Student: The target is a pentapeptide repeat-containing protein from a Chloroflexota bacterium: MKKILFSLGMIAALTLTACGTSAPPATPTIDPALVQSIAATMVAGNVLGAPAPVVAPADTPAAQSTPQVTLPPGGPTVEPASANPEHLAKLQEGKDAWNAWRTQNPNLRPEFTRADLRGANLADYDLSSALLTRAILKKANLARTELRGANLKGADLTGAILKNARLMKARLQGADLSKADLTGAKLTGAEYDASTKWPAGFDPVAAGATLVP

The starting design is a 92-residue minibinder: GIYRFYVEPKEDVDVDSLDVVVVLDENEELLAVTRARFYYDDDDDDEAELVMYATKEEAEKINAKKEVYAFLVDENLEVYPAILKRNPEIVQ

Structure prediction before any mutation:
């Protein structure tokens, strides 16, 4: 494990002696706190002051008239009942179109709740933060797929190819990963529970996943 | 179009902890901010390259500058200086 710290104190030490010393011109010292603030804002979904997205599918009239709600009027909190048809259509345009769309819409959360994606080729897709709750991903190719922070609760990943997939902080409670290929997968901070099914011989704790109640 | 830029940390860093790439100009103006990504040039290659993906607009802004300053930010918001390879590959 290699870690390099960019110390603000070291930069300040280089500028402390003012008497008889002139700072060299045109050597900008980029403030790490600025960089940190930009990154924190992007991670929080407020890139460049954009509001947190009110999740709604963008391109169908029915989808645009029905915003994603976490609370129905007068009722309990509900998850979306099904996948967003616009997001499914984008997914089917292929990896390059999907990833371009994700780059252009960084605050969107893809909605694939209960989507039937069995056998789908999703290798190299950016599915970070996606809602894949109870999605059917049986035998899907998810090699090198970005799944950081994805919600995979109850998803069927039986026999899925997850080689080198990035599952950091993903939610895997109740997911079925039986016979999945997790070779090289990154699971640091992923959450699972007693209902999660792992491939034979896989040790989720050794992989950095966290058992939650 | 989407452009792939290779990103190299200037010093040794735990690449698996890296989360964000930030690119600024000499006046601290933002040129790009995006997730750090890993790219496998060959399906059989177990060594990933650290990259960022940029829109055409971002790539043009980056390549128009005389100097750019790249940074990698980890999951704990620790900041590491990096080199952005300014000959991007066109992905789309």
């Amino acid at each position: 494990m290699k870690k390099i710290l960019f110390s603000l104190g070291m930069i300040a030490a280089l500028t402390l002696t003012a008497c008889g010393t002139s700072a060299p011109p045109a050597t900008p010292t980029i403030d790490p706190a600025l960089v940190q603030s930009i990154a924190a804002t992007m991670v929080a979904g407020n890139v460049l002051g954009a509001p947190a997205p009110v999740v709604a599918p963008a391109d169908t009239p029915a989808a645009q008239s029905t915003p994603q709600v976490t609370l129905p009027p007068g009722g309990p909190t509900v998850e979306p009942a099904s996948a967003n048809p616009e997001h499914l259509a984008k997914l089917q345009e292929g990896k390059d179109a999907w990833n371009a769309w994700r780059t252009q819409n960084p605050n969107l959360r893809p909605e694939f709740t209960r989507a039937d994606l069995r056998g789908a080729n999703l290798a190299d897709y950016d599915l970070s933060s996606a809602l894949l709750t109870r999605a059917i991903l049986k035998k899907a190719n998810l090699a090198r797929t970005e799944l950081r922070g994805a919600n995979l609760k109850g998803a069927d990943l039986t026999g899925a190819i997850l080689k080198n997939a990035r599952l950091m902080k993903a939610r895997l409670q109740g997911a079925d990963l039986s016979k999945a290929d997790l070779t090289g997968a990154k699971l640091t901070g992923a959450e699972y529970d007693a209902s999660t099914k792992w491939p034979a011989g896989f040790d989720p704790v050794a992989a950095g996943a966290t058992l939650v109640p | 179009g989407i452009y792939r830029f290779y990103v190299e940390p200037k010093e040794d860093v735990d690449v698996d902890s890296l989360d964000v790439v930030v690119v600024l100009d000499e006046n601290e103006e933002l040129l790009a901010v995006t997730r750090a990504r890993f790219y496998y040039d060959d399906d059989d290659d177990d060594e990933a390259e650290l990259v960022m993906y940029a829109t055409k607009e971002e790539a043009e802004k980056i390549n128009a500058k005389k100097e750019v300053y790249a940074f990698l930010v980890d999951e704990n918001l620790e900041v590491y200086p990096a080199i952005l390879k300014r000959n991007p590959e066109i992905v789309q």

How does it sit?

Tutor: All structures and binding outcomes here are computed, not measured. The binder's strands lay Val20, Val22, Val33 and Phe71 against a greasy target stretch comprising Ile30 and the helical Val35, Ile38, Ala39 and Met42. Nearby, the binder's Asp16 and Glu75 pair with basic target loops, and its Arg37 with the target's Asp126.

Student: What does Phe38Gln + Ala48Pro do to the binder?

Tutor: It is predicted to destabilize the complex, leaving no reliable pose. Phe38 lies against the target's Arg166, which glutamine may cover less well. Ala48 has no steady contact, but proline could strain its loop.

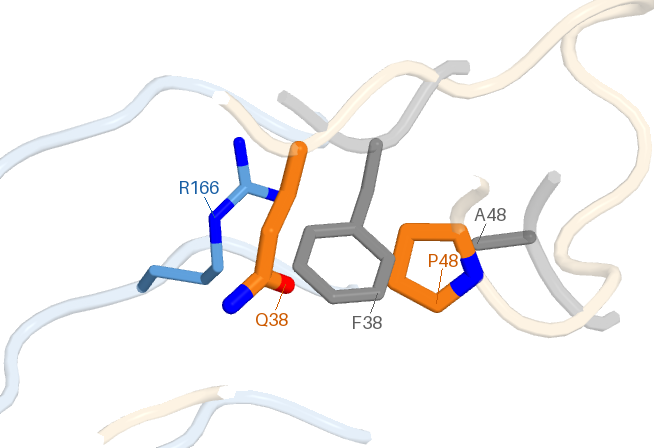
Phe38Gln + Ala48Pro near target Arg166, with old side chains gray, new ones orange and target residues blue. These views use one predicted model apiece and draw its polar contacts as dashes; the description keeps to bonds found in a majority of the models.

Student: And Asp16Glu + Arg37Tyr?

Tutor: This design is also predicted to destabilize the complex, and its placement is uncertain. Glutamate keeps the charge that pairs Asp16 with the target's Lys186, whereas tyrosine cannot replace Arg37's salt bridge to target Asp126, making it the likelier culprit.

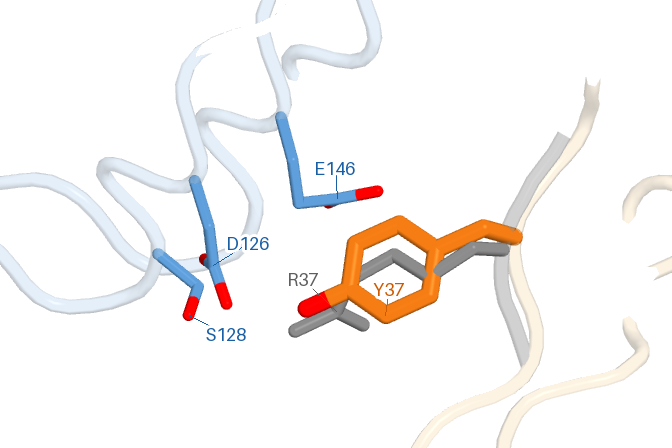
Arg37Tyr, overlaid on the earlier pose, with target Asp126, Ser128 and Glu146.

Student: What about Asp16Ser + Val33Pro?

Tutor: Destabilization is predicted, without a dependable pose. Serine gives up the charge facing target Lys186, and proline may disrupt the strand where Val33 meets the target's Ile38 and Met42.

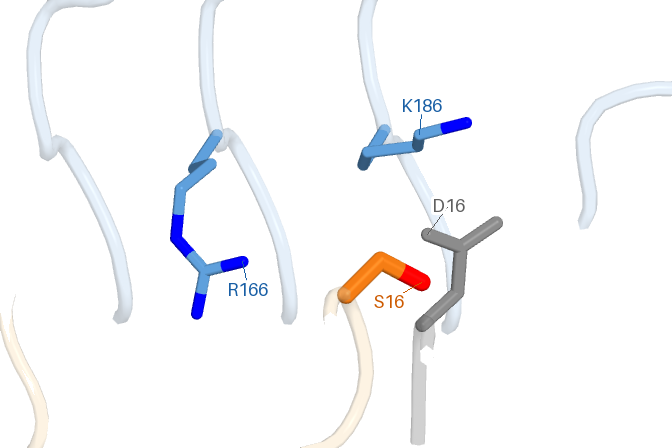
Asp16Ser beside target Arg166 and Lys186.

Student: How does Tyr40Phe + Glu75Asp fare?

Tutor: It is predicted to stabilize the complex and becomes the baseline. Phe40 still rests on the target's Arg144 and Asn164, so the hydroxyl seems dispensable. Asp75 keeps the salt bridges to target Arg148 and Lys169 and now also nestles against Lys169. Either substitution could be responsible.

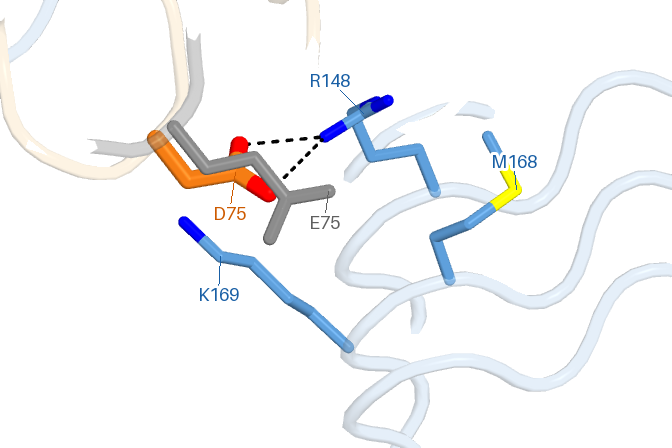
Glu75Asp with target Arg148, Met168 and Lys169.

Student: Val22Ile + Phe71Gln?

Tutor: The pair is predicted to destabilize the complex greatly, and no convincing pose emerges. Val22 touches the target's Val35 and Ile38, and Phe71 its Ile30 and Val35. Isoleucine may crowd this patch, while glutamine brings a polar group onto it.

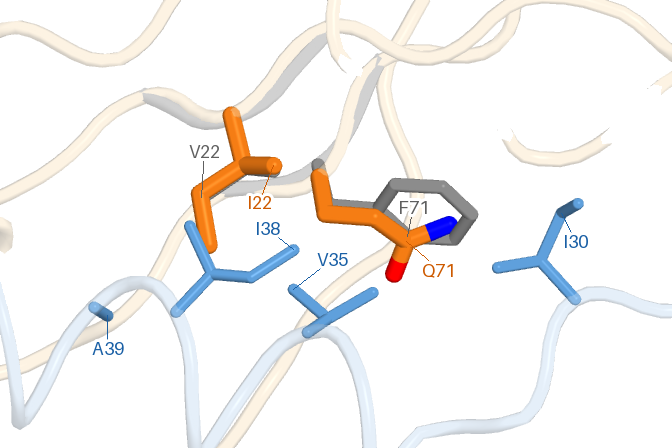
Val22Ile + Phe71Gln, overlaid on the earlier pose, with target Ile30, Val35, Ile38 and Ala39.

Student: What if Val33Ala is made alone?

Tutor: That is predicted to destabilize the complex. Alanine only grazes the target's Ile38 and Met42, suggesting that valine's branches fill useful space against the helix.

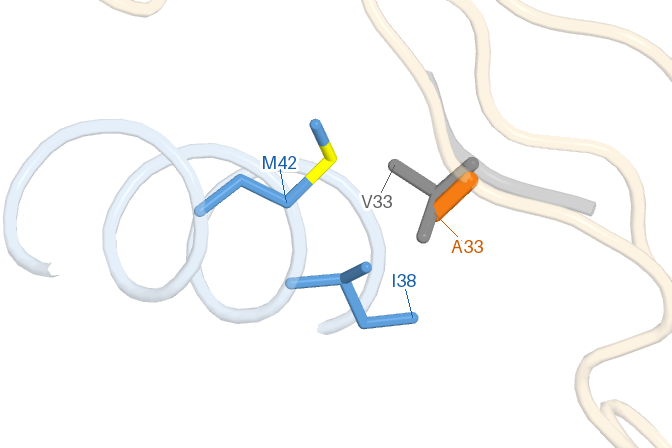
Val33Ala facing target Ile38 and Met42.

Student: And Glu28Ser + Phe71Leu?

Tutor: A large destabilization is predicted, with the pose unresolved. Glu28 lies along the target's Ile30 and Leu34 and hydrogen-bonds to its Asp31 backbone. Serine may fall short, and leucine offers less greasy surface than Phe71.

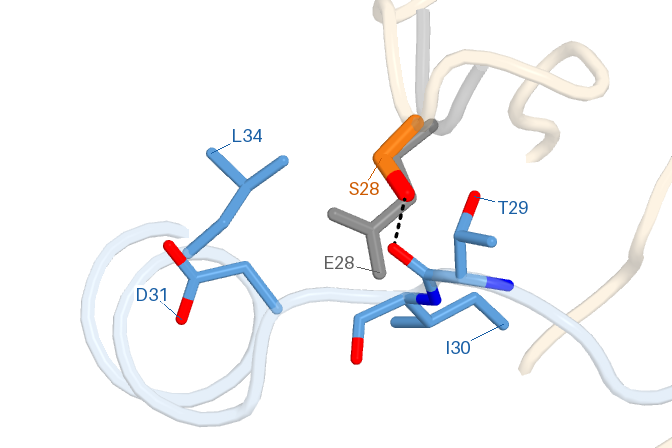
Glu28Ser near target Thr29, Ile30, Asp31 and Leu34.

Student: How about Leu18Ser + Phe38Gln?

Tutor: These are predicted to destabilize the complex severely, leaving its arrangement unclear. Leu18 bonds to target Arg148 through its backbone, which serine retains, though the loop might loosen. Glutamine again replaces the ring on target Arg166, but again has a partner that could share the blame.

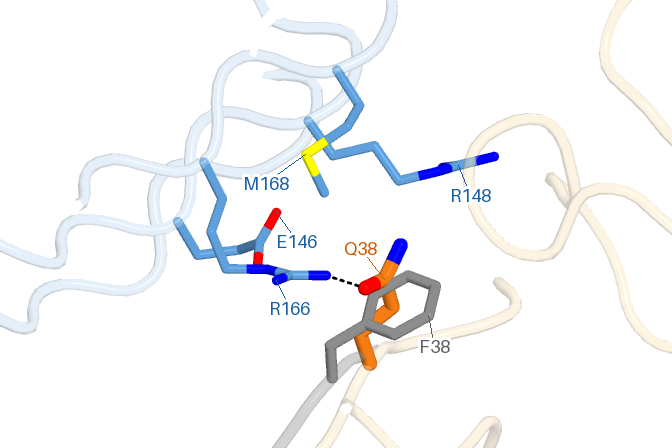
Phe38Gln among target Glu146, Arg148, Arg166 and Met168.

Student: What does Asp45Tyr do?

Tutor: It is predicted to destabilize the complex. The binder shifts, yet neither side chain in this loop position holds a steady target contact, so the contacts don't explain why.

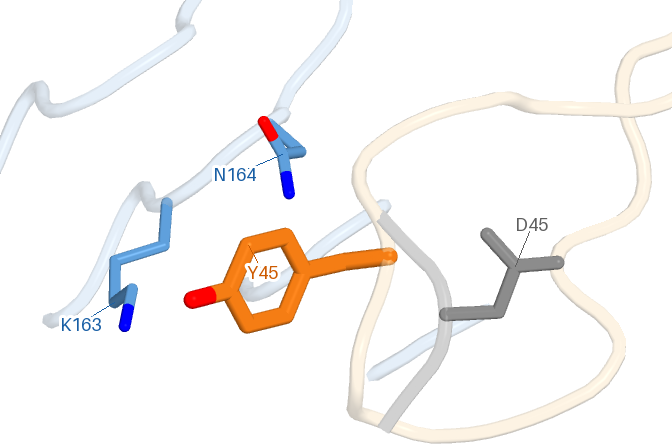
Asp45Tyr near target Lys163 and Asn164.

Student: Asp16Trp + Arg35Pro?

Tutor: The complex is predicted to be much less stable, with no trustworthy pose. In the baseline, Asp16 bridges the target's Arg166 and Lys186, which neutral tryptophan cannot do. Proline removes Arg35's side chain from target Met42 and may distort the strand.

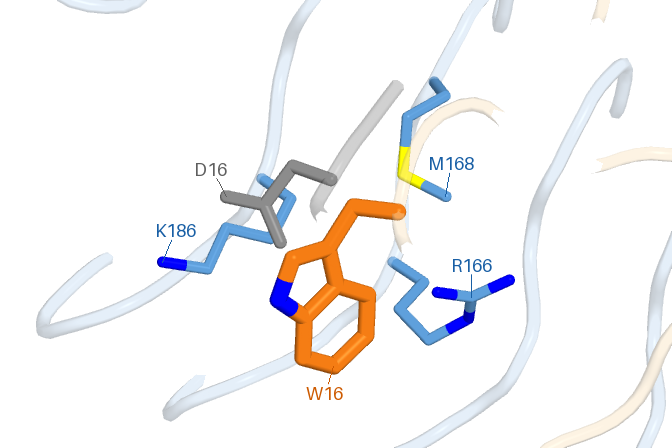
Asp16Trp with target Arg166, Met168 and Lys186.

Student: And Tyr69Gln + Phe71Met?

Tutor: Together they are predicted to destabilize the complex. Both positions still touch target Ile30, and Met71 still reaches target Val35, but flexible chains may fit less snugly than rings. Elsewhere, binder Val79 gains contact with target Pro32, while binder Glu28 loses its backbone partner, target Asp31.

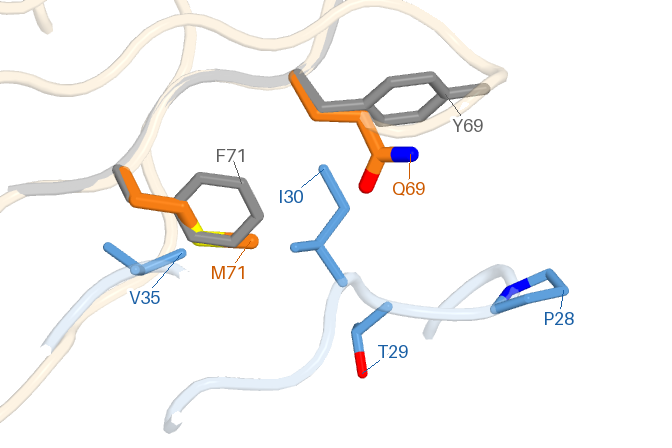
Tyr69Gln + Phe71Met, with the old binder overlaid on the new pose, beside target Pro28, Thr29, Ile30 and Val35.

Student: What happens with Asp16Asn + Ile90Val?

Tutor: The prediction is a destabilized complex. Position 90 has no steady contact either way. Asn16 gives up the salt bridges and, in a shifted pose, meets the target's Lys169, Arg171, Glu191 and Gly189 backbone. The binder's Leu18 and Asp75 lose target Arg148, and its Phe38 loses target Arg166. Asp16's charge may therefore anchor this edge.

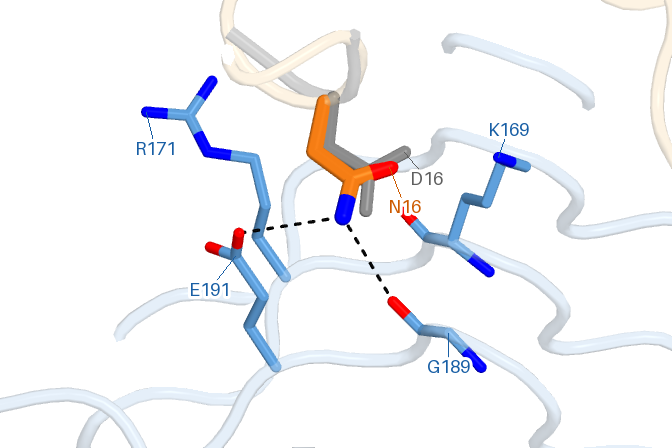
Asp16Asn, with the old binder overlaid on the new pose, near target Lys169, Arg171, Gly189 and Glu191.

Student: And Asp75Ser?

Tutor: This alone is predicted to destabilize the complex sharply, and the binder finds no clear placement. Serine cannot form salt bridges with the target's Arg148 and Lys169. Both glutamate and aspartate can, so negative charge appears central here.

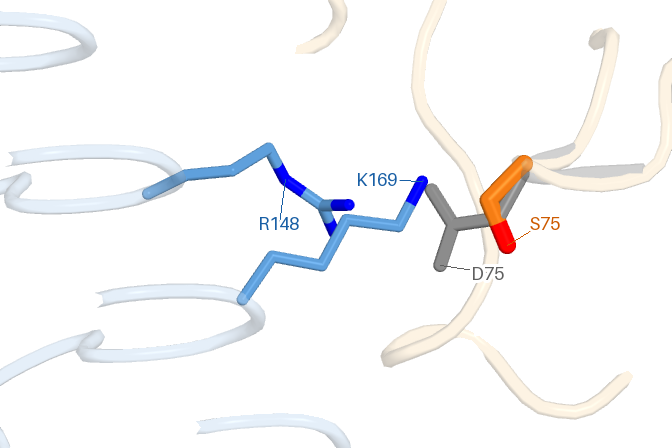
Asp75Ser, overlaid on the earlier pose, with target Arg148 and Lys169.

Student: Arg37Ala + Tyr53Phe?

Tutor: Strong destabilization is predicted, and the pose is in doubt. Alanine removes Arg37's salt bridge to target Asp126 and hydrogen bond to target Ser128, probably outweighing any relief of repulsion from target Arg102. Tyr53, on target Thr103, loses only its hydroxyl, though that could contribute.

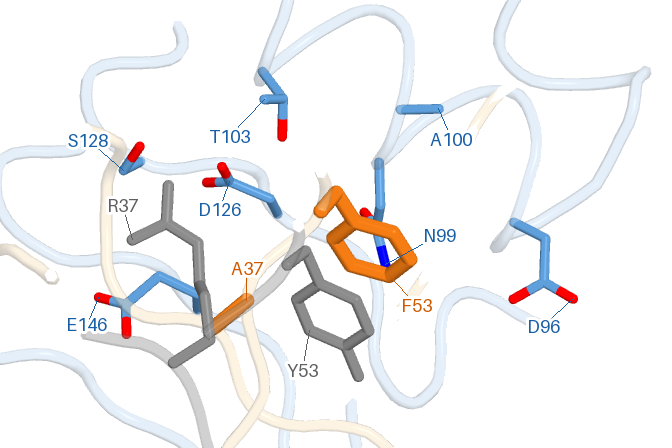
Arg37Ala + Tyr53Phe near target Thr103, Asp126, Ser128 and Glu146.

Student: How does Leu18Pro + Tyr69Lys fare?

Tutor: It is predicted to destabilize the complex considerably, with no settled pose. Proline may bend the backbone that bonds to target Arg148, and lysine puts a charge where Tyr69 covers the target's nonpolar Ile30.

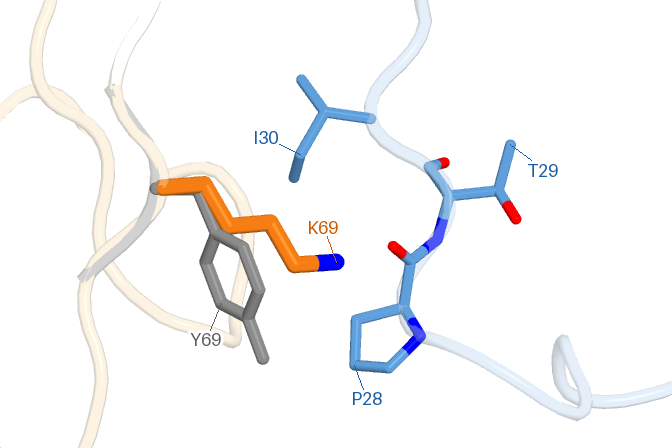
Tyr69Lys, overlaid on the earlier pose, with target Pro28, Thr29 and Ile30.

Student: What about Ile2Tyr?

Tutor: This substitution is predicted to stabilize the complex and joins the baseline. Ile2, in the binder's first strand, touches the target's Ala100 and Thr103, while tyrosine lies over its Asn99 and Ala100. A broad ring with a polar tip plausibly suits this partly polar helix.

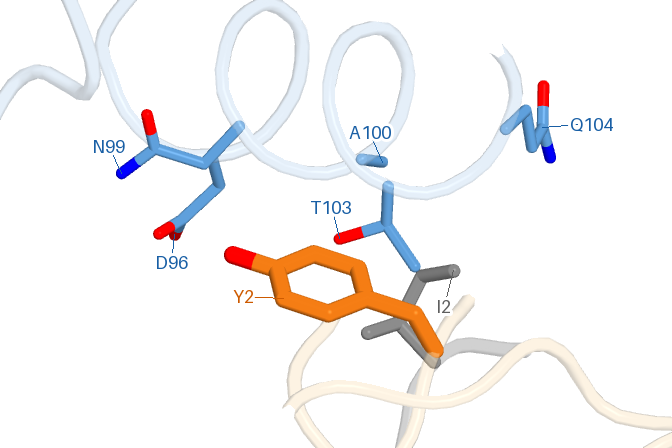
Ile2Tyr by target Asp96, Asn99, Ala100, Thr103 and Gln104.

Student: And Asp45Tyr on this baseline?

Tutor: Here it is predicted to destabilize the complex greatly, leaving no credible pose. Asp45's backbone now hydrogen-bonds to target Asn164. Tyrosine fares poorly on both baselines, perhaps because a small acid better suits a loop near the target's Arg144 and Lys163.

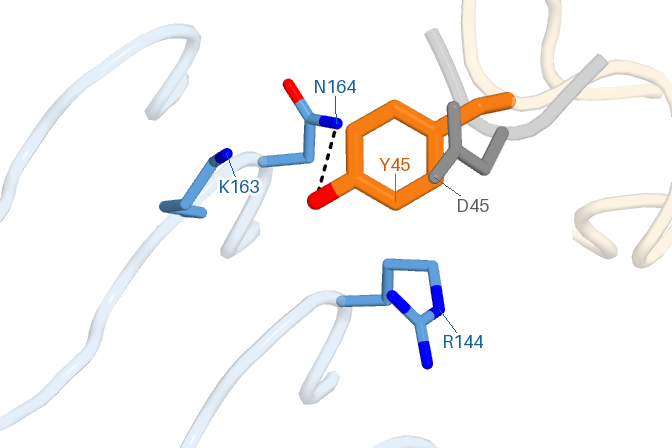
Asp45Tyr with target Arg144, Lys163 and Asn164.

Student: What does Phe38Leu + Tyr53Arg do?

Tutor: It is predicted to stabilize the complex greatly and becomes the baseline. Leu38 keeps the contact with target Arg166. Where Tyr53 now only brushes target Thr103, arginine lies along the target's Asn99 and Thr103 and forms a salt bridge with its Asp126. Binder Val91 also gains target Asp96, while binder Asp46 loses its pairing with target Lys163. The new bridge is an appealing explanation, but neither substitution is isolated.

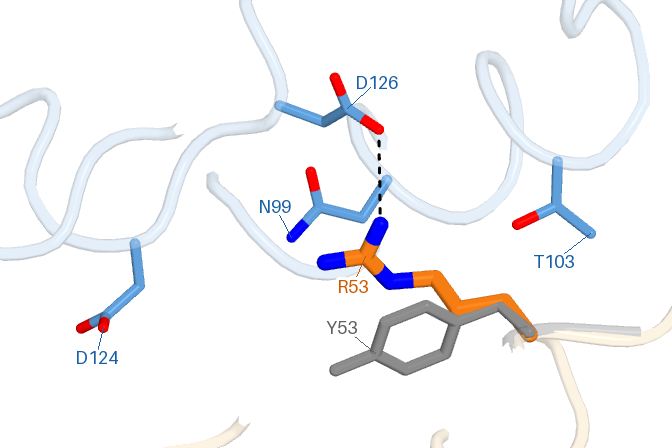
Tyr53Arg with target Asn99, Thr103, Asp124 and Asp126.

Student: Which design is best overall?

Tutor: That one, predicted to form a far more stable complex than the start. It carries Ile2Tyr + Phe38Leu + Tyr40Phe + Tyr53Arg + Glu75Asp: GYYRFYVEPKEDVDVDSLDVVVVLDENEELLAVTRARLYFDDDDDDEAELVMRATKEEAEKINAKKEVYAFLVDDNLEVYPAILKRNPEIVQ

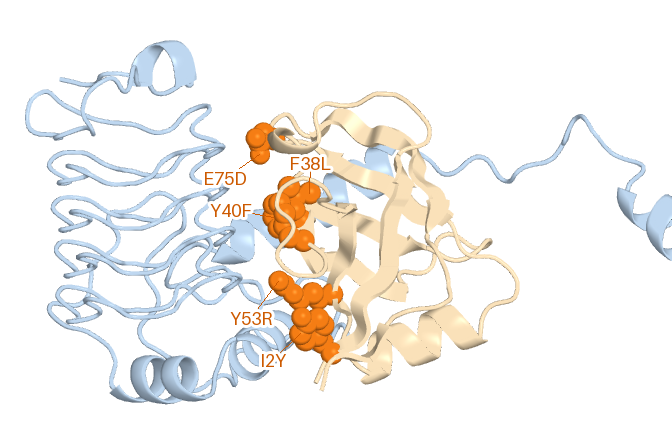
The whole final complex, with the target pale blue, the binder pale orange and side chains that differ from the start as orange spheres.

Student: So what does this target want from a binder?

Tutor: The predictions favor nonpolar cover for the target's stretch from Ile30 to Met42, with valines at binder positions 20, 22 and 33 and aromatic rings at 69 and 71. They favor matched charges too: binder Asp75 facing target Arg148 and Lys169, binder Asp16 facing target Arg166 and Lys186, and binder Arg37 and Arg53 facing target Asp126. The best design also has nonpolar side chains at 38 and 40, against target arginines, and tyrosine at 2.

The clearest things to avoid are removing the acid at binder position 75, shrinking Val33 and putting tyrosine at 45. Paired substitutions suggest, less firmly, avoiding neutral residues at 16 and 37, the loss of rings at 69 and 71, and prolines in the contacting strands.